The target was the UPF0102 protein EHV23_09580 from Burkholderiales.

Target sequence: MAVASPQTPRQRAGQKAERRARSILEQAGLVFIAANVRYKLGEIDLVMREGPIIVFVEVRARASLGWGGAAGSIDGRKQQRIIRAAQLWMQAHCGSHGWPPCRFDVVAFEAGRMNWIQQAF

Starting nanobody, numbered sequentially along the chain: QVQLQESGGGLVQAGGSLRLSCAASGTTFIFNVMGWYRQAPGKERELVAGITELGITNYADSVKSRFTISRDNAKNTVYLQMNSLKPEDTAVYYCAASLNISFLRAYWGQGTQVTVSS

The two are predicted to dock like this:
């Protein structure tokens, strides 16, 4: 894995949002598993656990400007990339123990406010 | 609107084989995951096998190596080949399909009885 280049302002904002989302989810009782899971087919911002349920989280920073607040609306192509990354992650980490229940959440930051949408898709 | 129809169940002697099929109708989209659950009398419904649109499979430990799941995306159909059947495989088998890999909001079939006699 290559050493990261100097970060852009957008990259710094995204990392800050992800750290804040993780903290909020941990305060709500979720357990952190992994961050920034990347595959050729897609990526996942956060992987968390709530009891037996694996929670895949998409974090939306500043990308919701002008959205009107709909559930951090994620177009179908982005949803498919997240779902495909989750498939690969579960195959790598859960294959010998069956397929745990899972859900997909969105944590969106808009105008300084946080919106956590459980089972967003 | 979306309907899942199982077929292929029945009575079979231990050591025998059955092939279950489940066809989805009422839609043109391809489910991200399809699979099979089973429920024996007095027991909780349990996952038997699942298969994603990418062909990634998942099996319960109790059926690994004996059962094979496959799918035909063009026919929107999932199959379960069940070999070396045992009496403990006796159950109602339910087809499930979802637009993501979570069966929490899945479509379900009505079920097909599989009975394995000793």
């Amino acid at each position: 894995m290559a050493v990261a280049s100097p970060q852009t302002p957008r990259q710094r904002a995204g990392q800050k949002a992800e750290r804040r989302a993780r903290s909020i989810l941990e305060q709500a009782g979720l357990v952190f598993i992994a961050a920034n899971v990347r595959y050729k087919l897609g990526e996942i911002d956060l992987v968390m656990r709530e009891g037996p349920i694996i929670v895949f989280v998409e974090v939306r920073a500043r990308a919701s400007l002008g959205w009107g607040g709909a559930a951090g609306s994620i177009d179908g192509r982005k949803q498919q990339r997240i779902i495909r990354a989750a498939q690969l992650w579960m195959q790598a980490h859960c294959g010998s123990h069956g397929w745990p229940p899972c859900r997909f959440d969105v944590v969106a930051f808009e105008a300084g406010r946080m919106n956590w949408i459980q089972q967003a898709f | 609107q979306v309907q899942l129809q199982e077929s292929g169940g029945g009575l079979v002697q231990a050591g025998g084989s059955l092939r279950l099929s489940c066809a989805a109708s009422g839609t043109t989209f391809i489910f991200n995951v399809m699979g099979w659950y089973r429920q024996a009398p007095g027991k909780e419904r349990e996952l038997v096998a699942g298969i994603t649109e990418l062909g990634i499979t998942n099996y319960a430990d109790s059926v690994k190596s004996r059962f094979t799941i496959s799918r035909d995306n063009a026919k929107n159909t999932v199959y379960l080949q069940m070999n070396s059947l045992k009496p403990e495989d006796t159950a109602v088998y339910y087809c499930a399909a979802s637009l993501n890999i979570s069966f929490l909001r899945a479509y379900w079939g009505q079920g097909t009885q599989v009975t394995v006699s000793s």

All structures and outcomes described here were computed, and none was tested by experiment.

## Round 1: L54D and L99E

L54D in the binder's CDR2 and L99E in its CDR3 replaced two leucines with acids. The starting design had no reliable pose, so their contacts were unknown. In silico, the pair lowered affinity for the target. The variant could not be placed reliably either, leaving the decline unexplained, and the start remained the parent sequence.

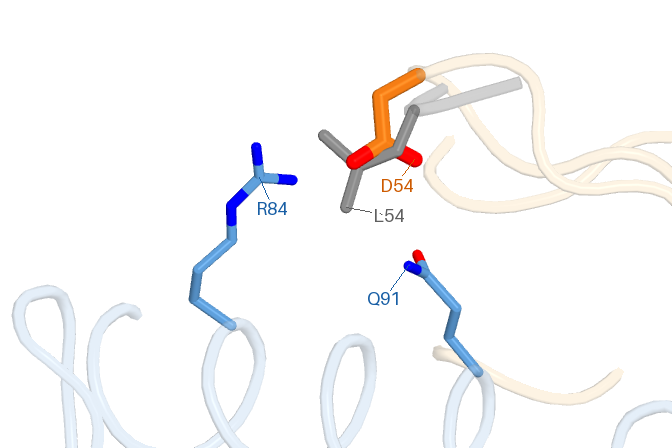
L54D near target R84 and Q91, with the old binder laid onto the new pose, the old side chain gray, the new one orange and target residues blue. Each close-up shows one of several predicted models, with close polar atoms joined by dashes; the discussion ignores those that don't recur across predictions.

## Round 2: E53D and G55R

E53D shortened an acidic side chain in CDR2, and G55R added a basic one; neither old residue had known contacts. With these mutations, the binder was expected to bind more tightly, and it became the parent sequence. A credible pose emerged, with D53 forming a salt bridge to target R84 and a hydrogen bond to target Q87. R55 had no stable partner, which suggested, without proving, that D53 mattered more.

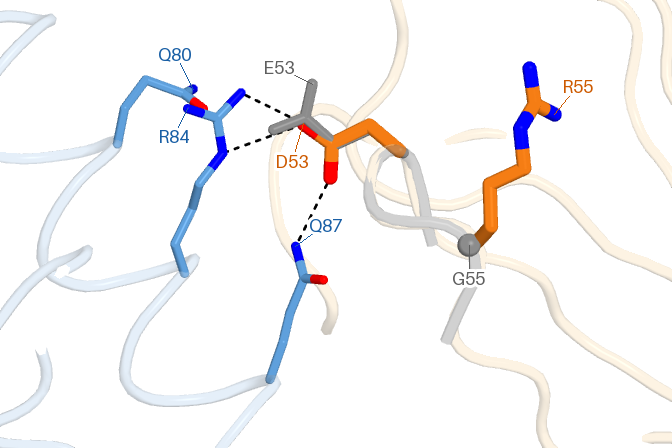
E53D and G55R with target Q80, R84 and Q87.

## Round 3: N58S and N100Y

N58S shortened a CDR2 residue lying against target G98 and W99. N100Y enlarged a CDR3 residue that touched target I83 and F104 and hydrogen-bonded to the target's F121 backbone. The modelled interaction lost much of its strength against the parent sequence. No dependable pose remained; lost contact at 58 or crowding at 100 could have been responsible.

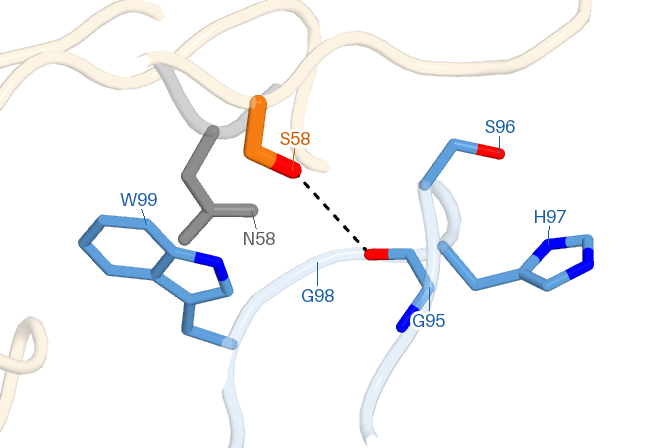
N58S beside target residues G95 to W99.

## Round 4: T52Y and L104P

T52Y replaced a CDR2 threonine that hydrogen-bonded to target Q87 and nestled against it and target W99. L104P replaced a CDR3 leucine resting on target Q119. Predicted affinity showed a steep decline, and the binder's placement became uncertain. Tyrosine may have been too large, or proline may have distorted CDR3.

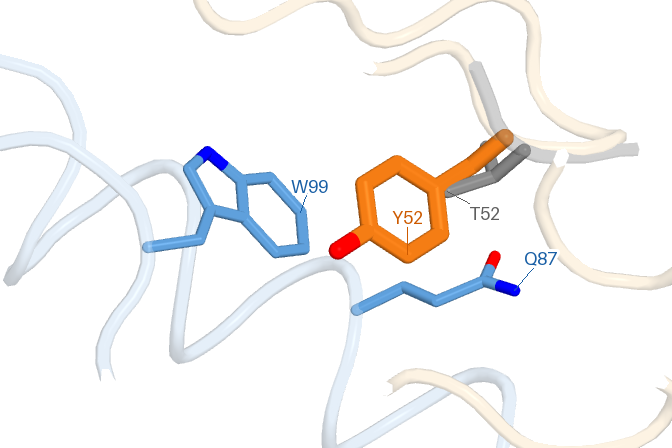
T52Y with target Q87 and W99.

## Round 5: G50N

G50N added a side chain at a CDR2 position with no lasting target contact. The computed verdict was improved binding, and the mutation was kept. N50 made no lasting contact either, but binder I101 gained packing against target I83, and binder S102 against target F104. Hydrogen bonds from binder N32 to target Q80 and from binder S102 to the target's C102 backbone disappeared. The benefit was probably indirect, through a shift in the loops.

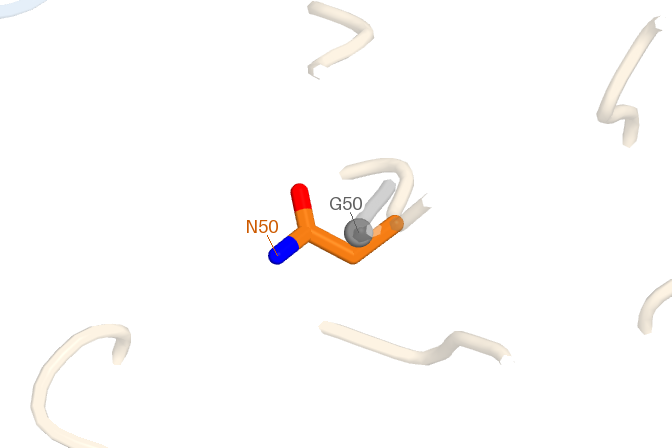
G50N, with no target residue close enough to draw.

## Round 6: T52S

T52S removed one methyl group from the threonine touching target Q87 and W99, while keeping its hydroxyl. In silico, this sharply lowered affinity, and the pose was no longer trustworthy. A hydroxyl alone was apparently insufficient: the methyl probably supplied packing or oriented the hydroxyl toward target Q87.

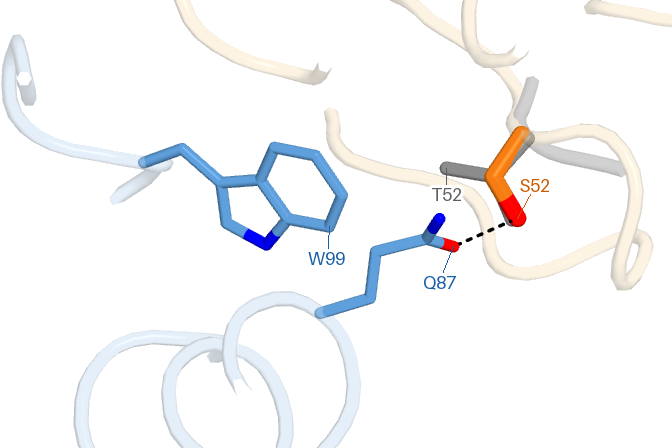
T52S with target Q87 and W99.

## Round 7: N32D and T52G

N32D put a charge on a CDR1 residue that hydrogen-bonded to target Q87, while T52G removed the side chain touching target Q87 and W99. With both, the binder was expected to bind far less tightly. It found no convincing pose. Given round 6, losing the threonine could have sufficed, so the aspartate's effect stayed unclear.

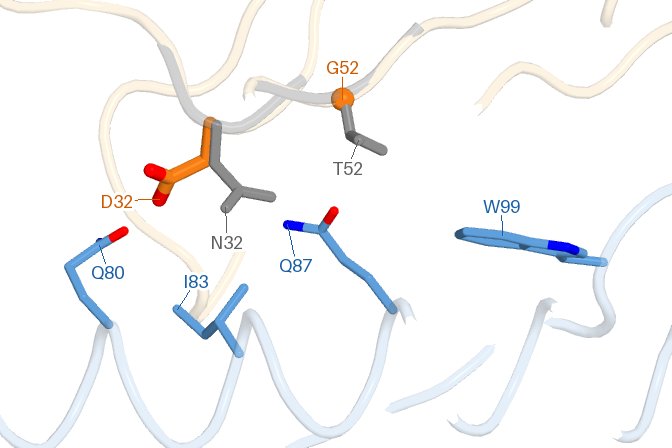
N32D and T52G, laid onto the earlier pose, near target Q80, I83, Q87 and W99.

## Round 8: N32L

N32L exchanged the amide bonded to target Q87 for a hydrocarbon of similar size. The predicted interaction was much weaker than that of the parent sequence, with no settled pose. A purely hydrophobic side chain may have been poorly suited to this partly polar spot.

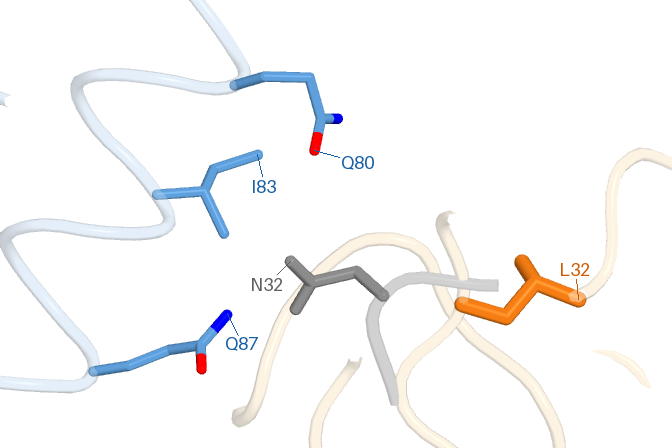
N32L, laid onto the earlier pose, near target Q80, I83 and Q87.

## Round 9: N32T, L99R and R105Y

N32T changed the same partner of target Q87. In CDR3, L99R replaced a leucine that grazed target Q80 and I83, and R105Y an arginine with no stable contact. Predicted affinity showed an improvement, and all three entered the parent sequence.

T32 only brushed target I83 and Q87, R99 brushed target I83, and Y105 had no regular partner. Binder Y59 gained a backbone-to-backbone hydrogen bond with target S96, while the D53 salt bridge and I101's contact with target I83 were lost. These contacts did not readily explain the gain.

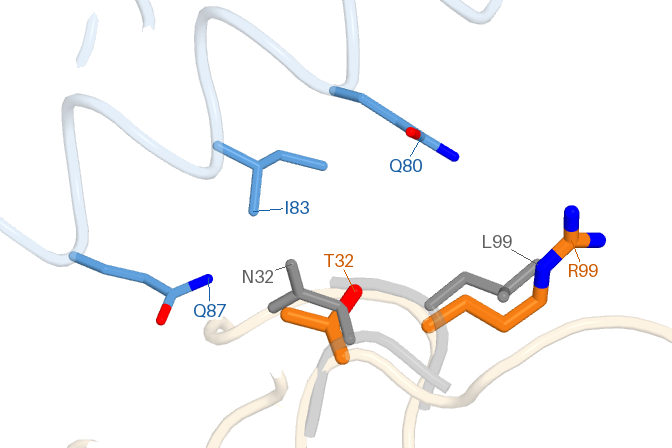
N32T and L99R with target Q80, I83 and Q87.

## Round 10: Y59I, R99F and I101D

Y59I altered the CDR2 residue whose backbone bonded to target S96, and R99F the arginine grazing target I83. I101D replaced a CDR3 isoleucine seated among target A86, Q87, W99, C102 and F104. The computed verdict was much worse binding, without a reliable pose. Placing a charge in that largely hydrophobic pocket was the likeliest cause, though it was not tested alone.

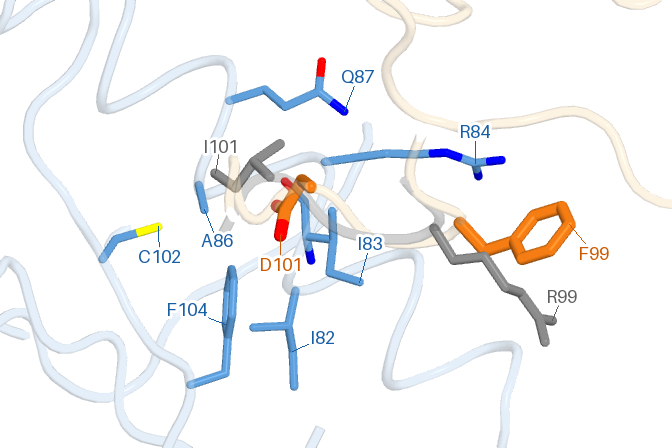
I101D and R99F, laid onto the earlier pose, near target I83, A86, Q87, C102 and F104.

## Round 11: T32H and L104I

T32H enlarged the residue skimming target I83 and Q87, and L104I moved the branch point of the side chain on target Q119. In silico, the pair raised affinity, and both were carried forward.

H32 held no steady contact, whereas I104 reached target R103 as well as Q119. The D53 salt bridge returned, and binder N58 and D61 gained hydrogen bonds to the backbones of target W99 and G98, respectively. Binder L54, N58 and Y59 lost their respective contacts with target L88, G98 and S96. The gain may have reflected this wider resettling.

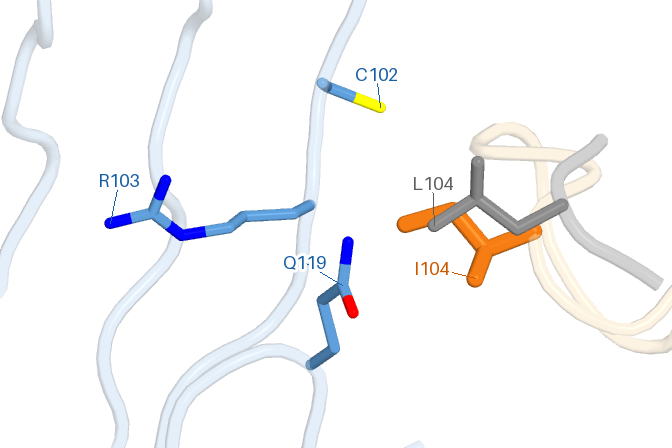
L104I with target C102, R103 and Q119.

## Round 12: F29S, H32N and Y105R

F29S and H32N changed CDR1 residues without stable contacts. Y105R removed a tyrosine that by now lay against target F121 and hydrogen-bonded to the target's Q119 backbone. With these mutations, the binder was expected to bind less tightly.

N32 bonded to target Q80 and touched target I83, and binder L54 and I101 gained packing, but S29 and R105 found no partners. Binder N58, D61 and K64 lost their hydrogen bonds to the target backbone. Those losses and the missing tyrosine probably outweighed the gains.

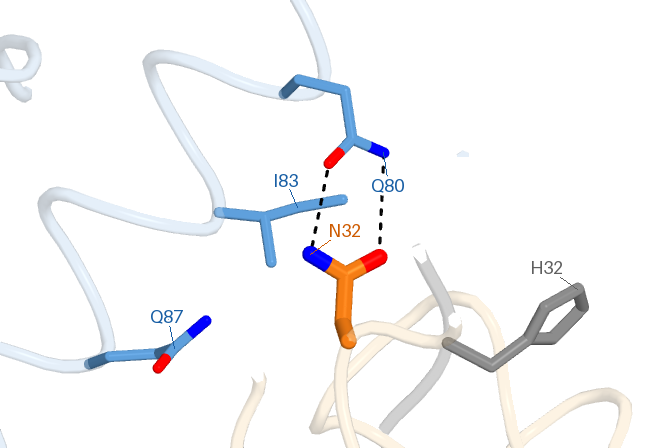
H32N with target Q80, I83 and Q87.

## Round 13: L54F and N100M

L54F enlarged a leucine lying against target L41, R84 and Q87. N100M removed the amide of the residue that touched target I83 and F104 and bonded to the target's F121 backbone. The modelled interaction lost a great deal of strength, and no clear pose survived. Crowding by the ring or loss of the hydrogen bond could each have contributed.

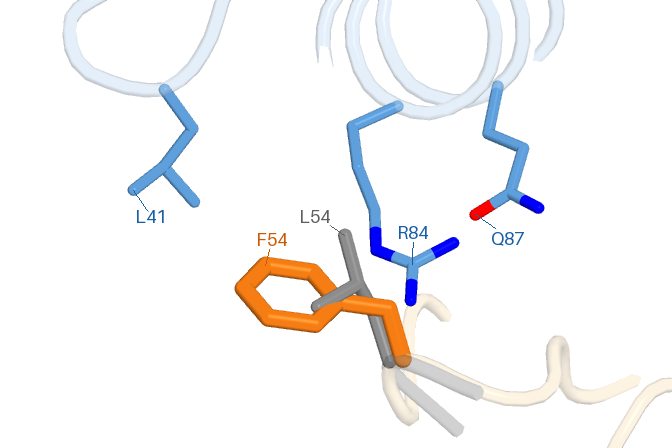
L54F with target L41, R84 and Q87.

## Round 14: R99L and I104N

R99L removed an arginine now hydrogen-bonded to target Q79, and I104N put a polar group where isoleucine met target R103 and Q119. Predicted affinity fell far below that of the parent sequence. L99 merely grazed target I83, and N104 retained only target Q119. Each position had lost a contact, so both may have shared in the decline.

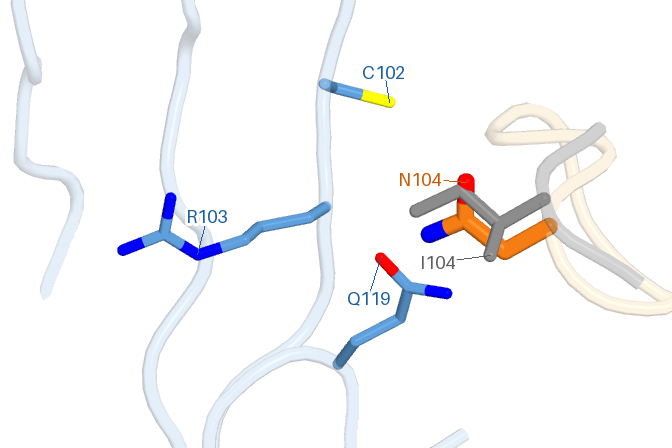
I104N with target C102, R103 and Q119.

## Round 15: I101W and I104L

I101W enlarged the residue enclosed by target A86, Q87, M90, W99, C102 and F104, while I104L reshaped the one on target R103 and Q119. The computed verdict was greatly worsened binding.

W101 traded target F104 for F56 and bonded to the target's P100 backbone, and L104 lost target R103. Binder R99 and S102 gained contacts, but binder N58, D61 and K64 lost their bonds to the target backbone. The bulky indole may have levered that edge of the binder away, although the leucine could also have played a part.

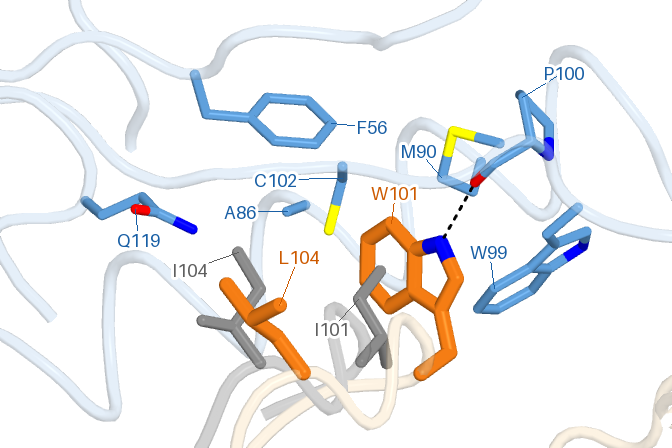
I101W and I104L with target F56, A86, M90, W99, P100, C102 and Q119.

## Round 16: D53H and I104L

D53H replaced the aspartate that paired with target R84 and hydrogen-bonded to target Q80 and Q87. I104L again altered the residue on target R103 and Q119. In silico, the pair lowered affinity greatly and left the pose unresolved. Histidine could not supply the negative charge, a plausible cause, though its effect was not separated from the leucine's.

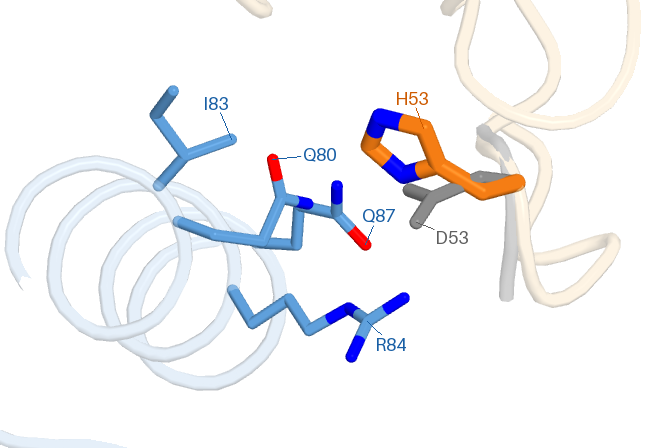
D53H, laid onto the earlier pose, near target Q80, I83, R84 and Q87.

## Round 17: I56H and N58I

I56H changed a CDR2 isoleucine touching target Q87, Q91 and W99. N58I replaced the asparagine that leaned on target W99 and bonded to its backbone. With both, the binder was expected to bind much less tightly. It could not be placed with confidence, perhaps because a hydrophobic contact had turned polar and a polar one hydrophobic.

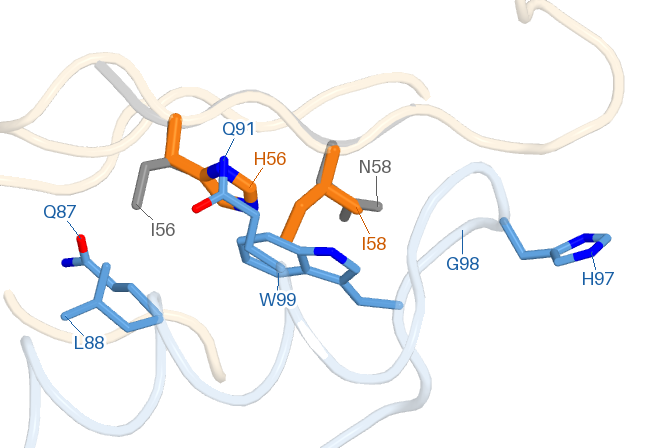
I56H and N58I, laid onto the earlier pose, near target Q87, Q91, G98 and W99.

## What the predictions favored

The best design came from round 11: QVQLQESGGGLVQAGGSLRLSCAASGTTFIFHVMGWYRQAPGKERELVANITDLRITNYADSVKSRFTISRDNAKNTVYLQMNSLKPEDTAVYYCAASRNISFIYAYWGQGTQVTVSS

It carried N32H, G50N, E53D, G55R, L99R, L104I and R105Y, had a confidently modelled interface, and was predicted to bind far better than the start.

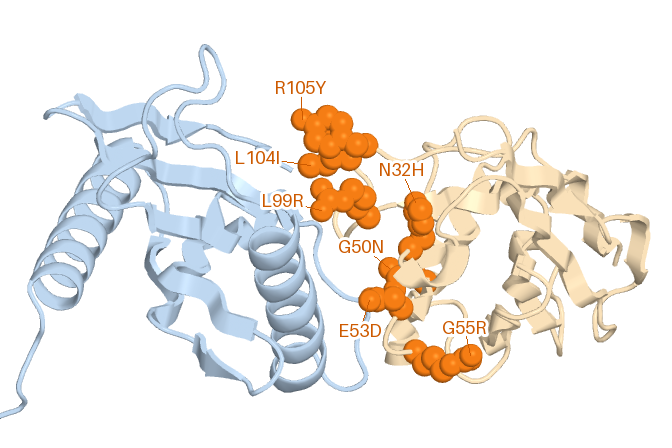
The final complex, with the target pale blue, the binder pale orange and side chains that differ from the start as orange spheres.

In CDR2, the predictions favored threonine at 52 against target Q87 and W99, and aspartate at 53 facing target R84. Aliphatic residues at 54 and 56 covered the neighboring helical surface. Polar N58, with framework D61 and K64, held the backbone of the target's S96 to W99 loop.

In CDR3, they favored isoleucine at 101 in the hydrophobic pocket, flanked by N100 bonding to the target backbone and a small S102 against target C102 and F104. Arginine at 99 reached target Q79, isoleucine at 104 met target R103 and Q119, and tyrosine at 105 lay on target F121. Without steady contacts of their own, asparagine at 50 helped, and a neutral polar residue was accommodated at 32.

The clearest changes to avoid, each tested alone, were serine at 52 and leucine at 32. Combined mutations also argued, less directly, against charge or bulk at 101, removing the acid at 53, and replacing the asparagines at 58 and 100.